An isoleucine on a helix of the target, a putative bacterial pre-16S rRNA nuclease, marks this binding site. It belongs to a hydrophobic patch bordered by charged residues, and the starting design, an 89-residue minibinder, lays its third helix across that patch.

Target sequence: MTNPKVFIESLNTAQTLLGLDFGDKTIGIAVSDKSHTIATPIKTIRRKSIINDLIELFDLIEEYNVGGLIFGLPLSLNGKENKRTEKVRKFVKAIELEKNIKITLYDERFSSDVIFKELRKNHNSISKIKKKLDQQAAAYILQGFLDNSKKN

Starting binder: GEEEARRELLGDVQRLREELEAALAEAAALDVDASGVFRDWQAVEAMYKSGEITKEERYYKLLRLQLRVQAKIRKQKKRIRRALGLDDQ

Structure prediction before any mutation:
């Protein structure tokens, strides 16, 4: 895992970042602004196949002029890797083989339980909550990364 | 469901080979030249049979071939849609 400040300093000045919450059925996506200050949730990719998922991601990378990808690291509660960690690493390797783009994993302490409770407080349906949760988790991952990049 | 089948396919070299066959057939139907992809696929299989590459290396090489043919197909579909006035954004 790379220091967030060093990672962002390696980008070209006009490039943005994507935060990704890689799940079994969906990939939540958030994007940074050009000043790398604010993370905004933008999309949930509904996973179909690795090829379709990569193509959808590559379209976003081009659309938003993305210079870097921040993947949430889905460790088990005890910090050990699991099946989902392995799937993230496979997906990352496929991207690295195709794109000259910077990629880092970010260990995040934020629980989707916190986001879930907030969305239920606003009386959202279960299906609407699930979609928003994926995007919000991606935004939390990316926002945490951005905030850390501003620390001394 | 579909997500479960898709996950199994990500871990299955055989399913990648089946998808690549289907993509090459689609490319042929669209008059897309994918002969280079087919030739490179044969080379990957030969390297795997000879022990020159691992099962994991084979998986990623096949994945890249699939991405390459899909890019050619998408480009051709855009040309056809534009020629027919069926462009979407």
């Amino acid at each position: 895992m790379t220091n967030p400040k060093v990672f962002i300093e390696s980008l070209n000045t006009a490039q943005t970042l994507l935060g990704l919450d890689f799940g079994d059925k969906t990939i939540g996506i958030a994007v940074s602004d050009k000043s790398h200050t604010i993370a905004t949730p933008i999309k949930t990719i509904r996973r179909k196949s690795i090829i379709n998922d990569l193509i959808e991601l590559f379209d976003l990378i081009e659309e938003y002029n993305v210079g870097g990808l921040i993947f949430g690291l889905p460790l088990s509660l005890n910090g050990k890797e699991n099946k989902r960690t392995e799937k993230v690493r496979k997906f990352v390797k496929a991207i690295e083989l195709e794109k000259n783009i910077k990629i880092t994993l970010y260990d995040e302490r934020f629980s989707s339980d916190v986001i879930f409770k907030e969305l239920r407080k606003n009386h959202n349906s279960i299906s609407k909550i699930k979609k928003k949760l994926d995007q919000q988790a991606a935004a939390y991952i990316l926002q945490g990364f951005l905030d850390n990049s501003k620390k001394n | 469901g579909e997500e479960e089948a898709r996950r199994e396919l990500l871990g299955d070299v055989q399913r990648l080979r089946e998808e690549l066959e289907a993509a090459l057939a689609e490319a042929a139907a669209l008059d897309v030249d994918a002969s280079g992809v087919f030739r490179d696929w044969q080379a990957v299989e030969a390297m795997y049979k000879s022990g020159e590459i691992t099962k994991e290396e084979r998986y990623y090489k096949l994945l890249r071939l699939q991405l390459r043919v899909q890019a050619k197909i998408r480009k051709q579909k855009k040309r056809i849609r534009r020629a027919l006035g069926l462009d979407d954004q």

Every structure and outcome here is computed, and nothing is measured in a laboratory. Each trial makes a swap in the baseline, the best design so far.

## Trial 1: Arg64 to Asp

Q: On binder helix 3, Arg64 forms a salt bridge with target Glu98 and rests against target Leu97, hydrogen bonding to its backbone. What does Asp do here?

A: Predicted affinity decreases sharply, and the binder cannot be placed reliably. Asp probably loses the hydrogen bond and repels Glu98.

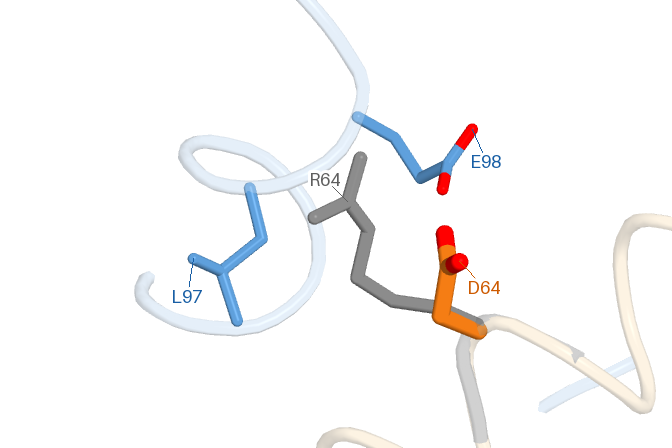
Arg64 to Asp, overlaid on the baseline pose, with the old side chain gray, the new one orange, and target Leu97 and Glu98 blue. The close-ups each come from a single predicted structure, whose polar contacts are dashed; the text goes by what most predictions agree on, which may be fewer bonds.

## Trial 2: Tyr60 to Glu

Q: Binder Tyr60, on helix 3, lies against target Lys93, Ala94 and Leu97. How does Glu compare?

A: It comes out far behind in the prediction, with no dependable binding geometry. Any attraction to Lys93 seems a poor trade for a broad ring covering nonpolar surface.

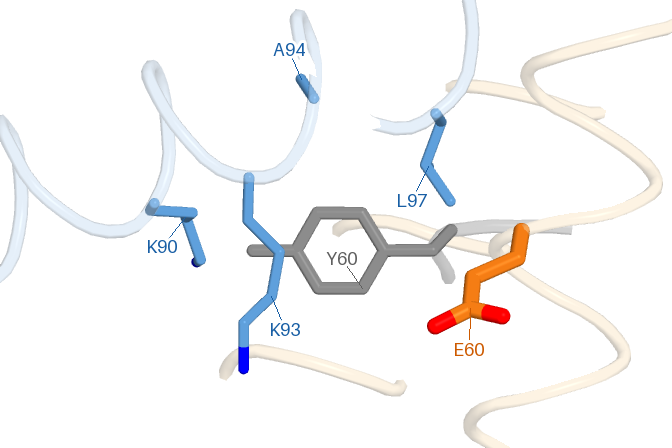
Tyr60 to Glu beside target Lys90, Lys93, Ala94 and Leu97.

## Trial 3: Arg64 to Met

Q: What if binder Arg64, the partner of target Leu97 and Glu98, becomes a flexible, uncharged Met?

A: The swap is predicted to be strongly deleterious, and its contacts are uncertain. Met brings no negative charge, so losing arginine's polar bonds appears costly even without repulsion.

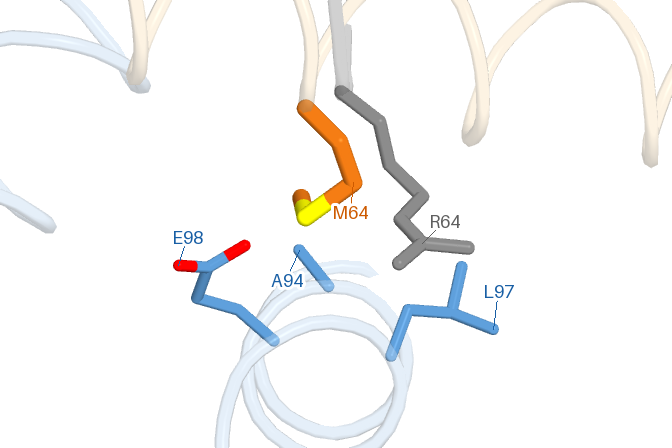
Arg64 to Met beside target Ala94, Leu97 and Glu98.

## Trial 4: Gln66 to Arg

Q: Gln66 on binder helix 3 touches target Ile51. What follows from a swap to Arg?

A: Predicted affinity decreases. The modelled complex is uncertain, but a longer, charged side chain may be awkward to fit beside hydrophobic Ile51.

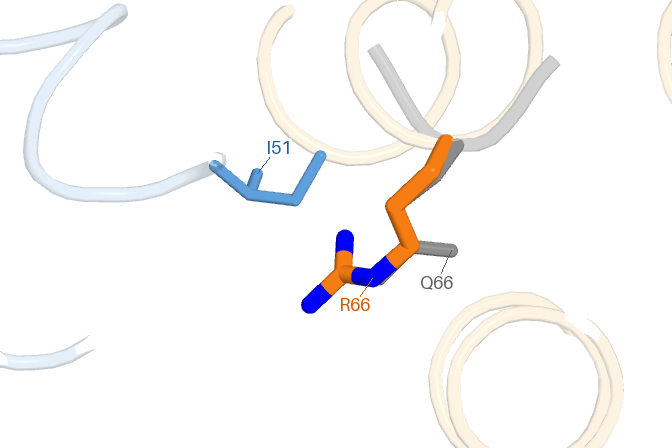
Gln66 to Arg beside target Ile51.

## Trial 5: Leu63 to Gln

Q: Binder Leu63, on helix 3, nestles among target Ile50, Ile51 and Ala94. How does Gln fare there?

A: The variant falls far behind in the prediction and has no clear placement. The likely cost is burying an amide among side chains that cannot replace its hydrogen bonds to water.

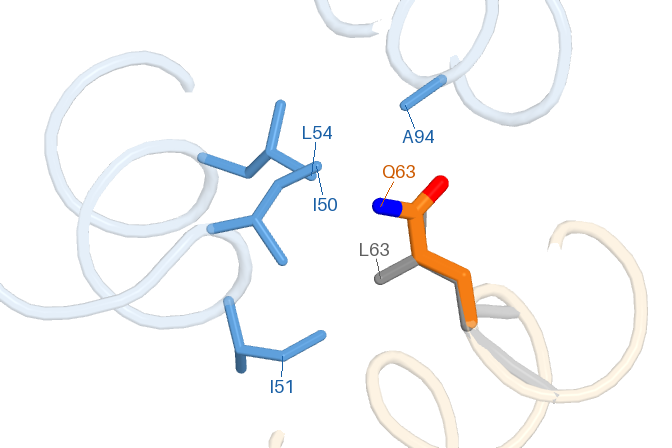
Leu63 to Gln, overlaid on the baseline pose, with target Ile50, Ile51, Leu54 and Ala94.

## Trial 6: Arg64 to Phe

Q: What happens when aromatic Phe replaces binder Arg64 next to target Leu97 and Glu98?

A: Predicted affinity drops steeply, leaving no trustworthy contacts to inspect. Together with Asp and Met, this suggests that the position needs positive charge or hydrogen bond donors, which bulk alone cannot supply.

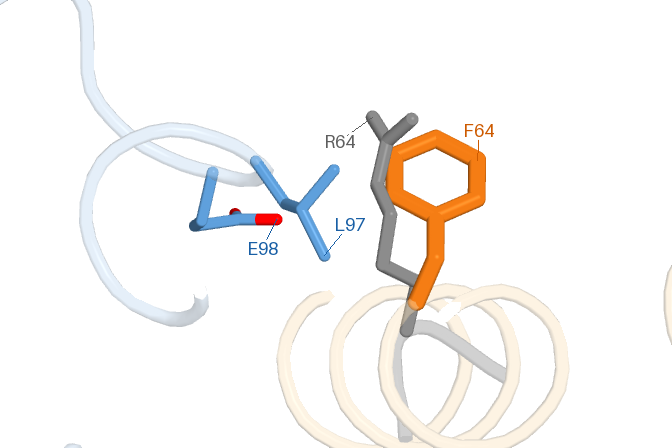
Arg64 to Phe beside target Leu97 and Glu98.

## Trial 7: Leu10 to Ile

Q: Leu10, on binder helix 1, has no consistent contact with the target. What does its isomer Ile change?

A: The swap is predicted to be neutral and is not kept. Ile makes no lasting contact either, and the binder's fold presumably accommodates both shapes.

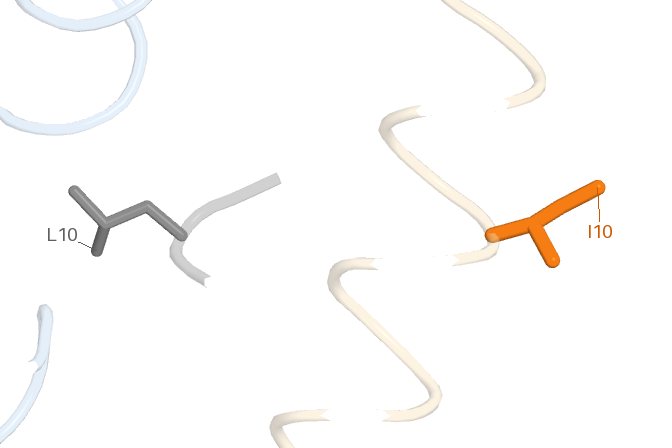
Leu10 to Ile, with the baseline overlaid on the new pose and no target residue near enough to draw.

## Trial 8: Leu67 to Phe

Q: Leu67 on binder helix 3 meets target Ile51, Leu54 and Glu98. How does the larger Phe compare?

A: It comes out behind in the prediction, and its placement is doubtful. Phe is still hydrophobic, so the trouble is probably the size or shape of its rigid ring.

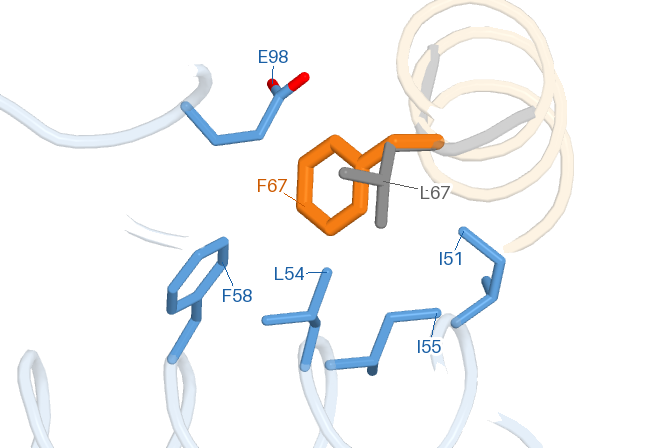
Leu67 to Phe beside target Ile51, Leu54, Ile55, Phe58 and Glu98.

## Trial 9: Glu56 to Gly

Q: Binder Glu56, on helix 3, forms a salt bridge with target Lys93. What is the effect of Gly?

A: Gly is predicted to be deleterious, and no reliable complex emerges. It removes the charge and also tends to loosen helices, and either could account for the loss.

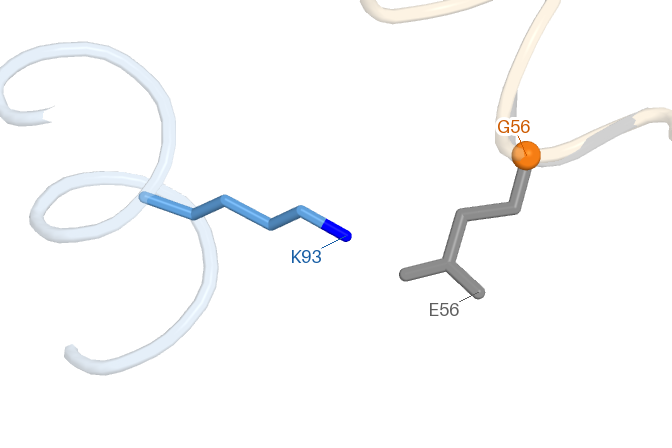
Glu56 to Gly beside target Lys93.

## Trial 10: Arg74 to Ile

Q: Farther along binder helix 3, Arg74 leans on target Ile55 and pairs with target Asp59. What does Ile do in its place?

A: A large decrease in predicted affinity follows, with the binding geometry unresolved. Ile might suit Ile55, but it cannot form the salt bridge, which seems to matter more.

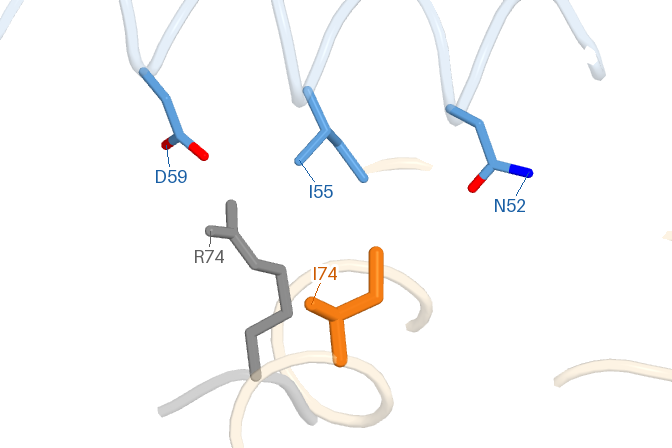
Arg74 to Ile beside target Asn52, Ile55 and Asp59.

## Trial 11: Tyr60 to Thr

Q: Suppose binder Tyr60, which covers target Lys93, Ala94 and Leu97, becomes Thr. How does the design respond?

A: It lands far behind in the prediction, without a convincing placement. Since uncharged Thr and acidic Glu both fare badly, the missing ring is the likely common cause.

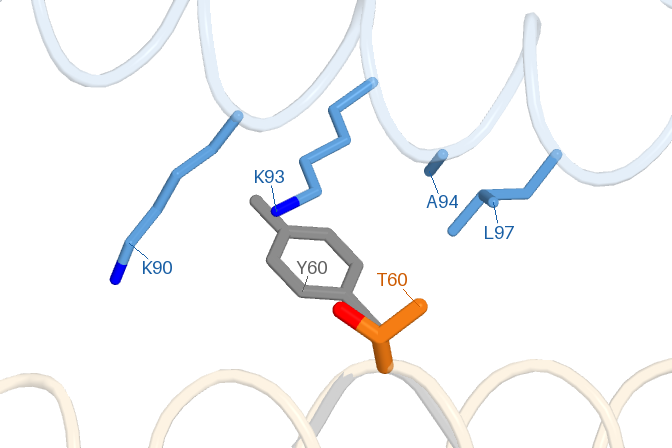
Tyr60 to Thr, overlaid on the baseline pose, with target Lys90, Lys93, Ala94 and Leu97.

## Trial 12: Arg74 to Asp

Q: What comes of putting Asp in place of binder Arg74, opposite target Ile55 and Asp59?

A: This is predicted to be strongly deleterious, and the new contacts cannot be assigned. Like Ile, Asp gives up the salt bridge, and it may repel Asp59 as well.

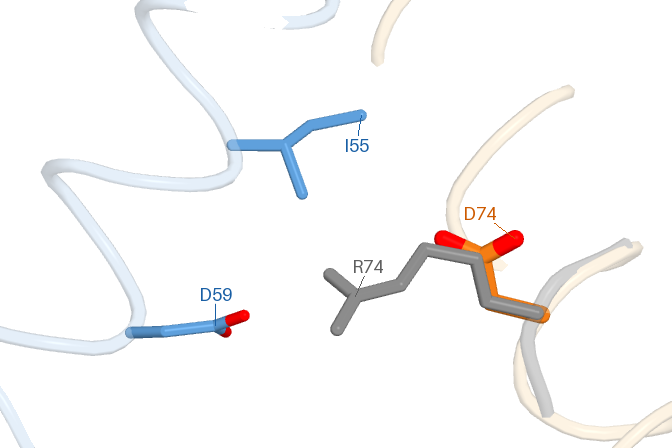
Arg74 to Asp, overlaid on the baseline pose, with target Ile55 and Asp59.

## Trial 13: Arg6 to Tyr

Q: Arg6, on binder helix 1, has no regular partner on the target. What does Tyr change?

A: Predicted affinity stays about the same, so the starting design remains the baseline. Tyr finds no regular partner either. Elsewhere, binder Leu67 picks up contact with target Phe58, to no evident benefit.

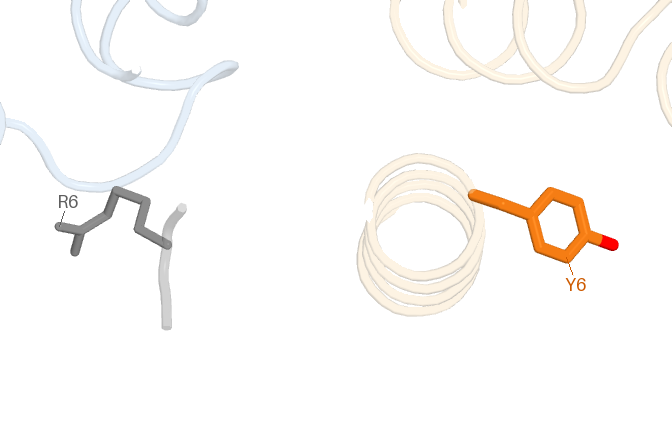
Arg6 to Tyr, with the baseline overlaid on the new pose and no target residue near enough to draw.

## Trial 14: Gln66 to Asn

Q: Binder Gln66 sits against target Ile51. What happens with Asn, the same amide on a side chain one carbon shorter?

A: Predicted affinity increases greatly, and this variant becomes the baseline. Asn66 still touches Ile51, while binder Leu63 gains contact with target Leu54. A shorter side chain may let the helix settle more snugly, which would also fit the setback with the longer Arg. The small change in contacts does not fully explain so large a gain.

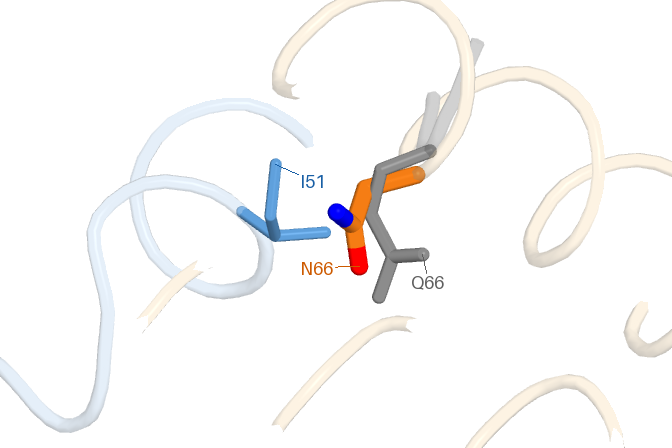
Gln66 to Asn beside target Ile51.

## Trial 15: Tyr59 to Ala

Q: In the baseline carrying Asn66, Tyr59 on binder helix 3 rests against target Lys90. How does Ala fare?

A: It comes out far behind in the prediction, with an uncertain arrangement on the target, so Tyr59 stays. A methyl group probably cannot replace a ring lying along lysine's carbon chain.

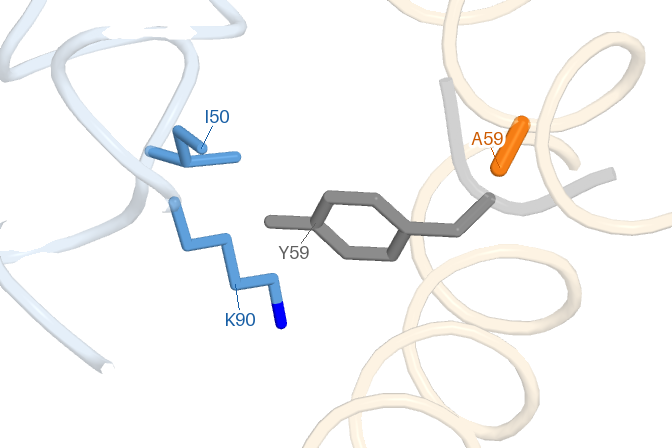
Tyr59 to Ala beside target Ile50 and Lys90.

## Trial 16: Leu63 to Ile

Q: Binder Leu63 now touches target Ile50, Leu54 and Ala94. What does Ile, which branches nearer the backbone, do here?

A: The swap is predicted to be beneficial and joins Asn66 in the baseline. Ile63 contacts target Ile50 and Ile51, while binder Arg64 loses its packing against target Leu97 but keeps the backbone hydrogen bond. Unlike Gln, Ile keeps the position nonpolar, and its shape may fit better, though the contacts alone do not explain the gain.

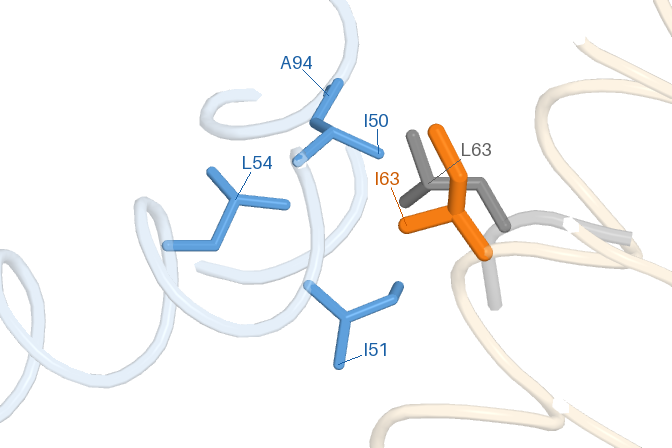
Leu63 to Ile beside target Ile50, Ile51, Leu54 and Ala94.

## What the predictions favor

The best design overall carries Gln66 to Asn and Leu63 to Ile, and comes out far ahead of the start in the prediction.

Final binder: GEEEARRELLGDVQRLREELEAALAEAAALDVDASGVFRDWQAVEAMYKSGEITKEERYYKLIRLNLRVQAKIRKQKKRIRRALGLDDQ

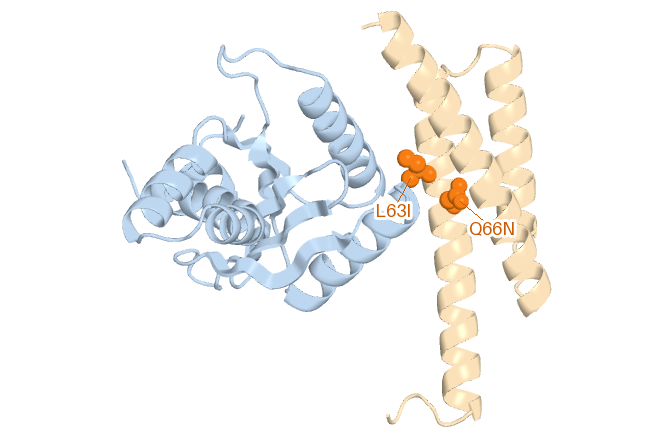
The final complex, with the target pale blue, the binder pale orange, and side chains that differ from the start as orange spheres.

The predictions favor a binder helix with aliphatic side chains at its centre: Ile63 against target Ile50 and Ile51, and Leu67 against target Ile51, Leu54 and Ile55. Beside them, the compact Asn is preferred at binder position 66. The rings of binder Tyr59 and Tyr60 cover the target helix running from Lys90 to Leu97.

Around this centre, complementary charges are favored, pairing binder Arg64 with target Glu98, binder Arg74 with target Asp59, and binder Glu56 with target Lys93. Helix 1 also reaches the target in the final model, although no trial tests those contacts. Its Glu4 and Glu8 pair with target Lys83, its Asp12 with target Lys90, and its Leu16 and Glu19 touch target Ile51.

The swaps to avoid, according to the predictions, are those that make either interface arginine acidic or hydrophobic, remove either tyrosine ring, or put a polar amide at binder position 63. Smaller but clear penalties come with Arg at 66, Phe at 67 and Gly at 56.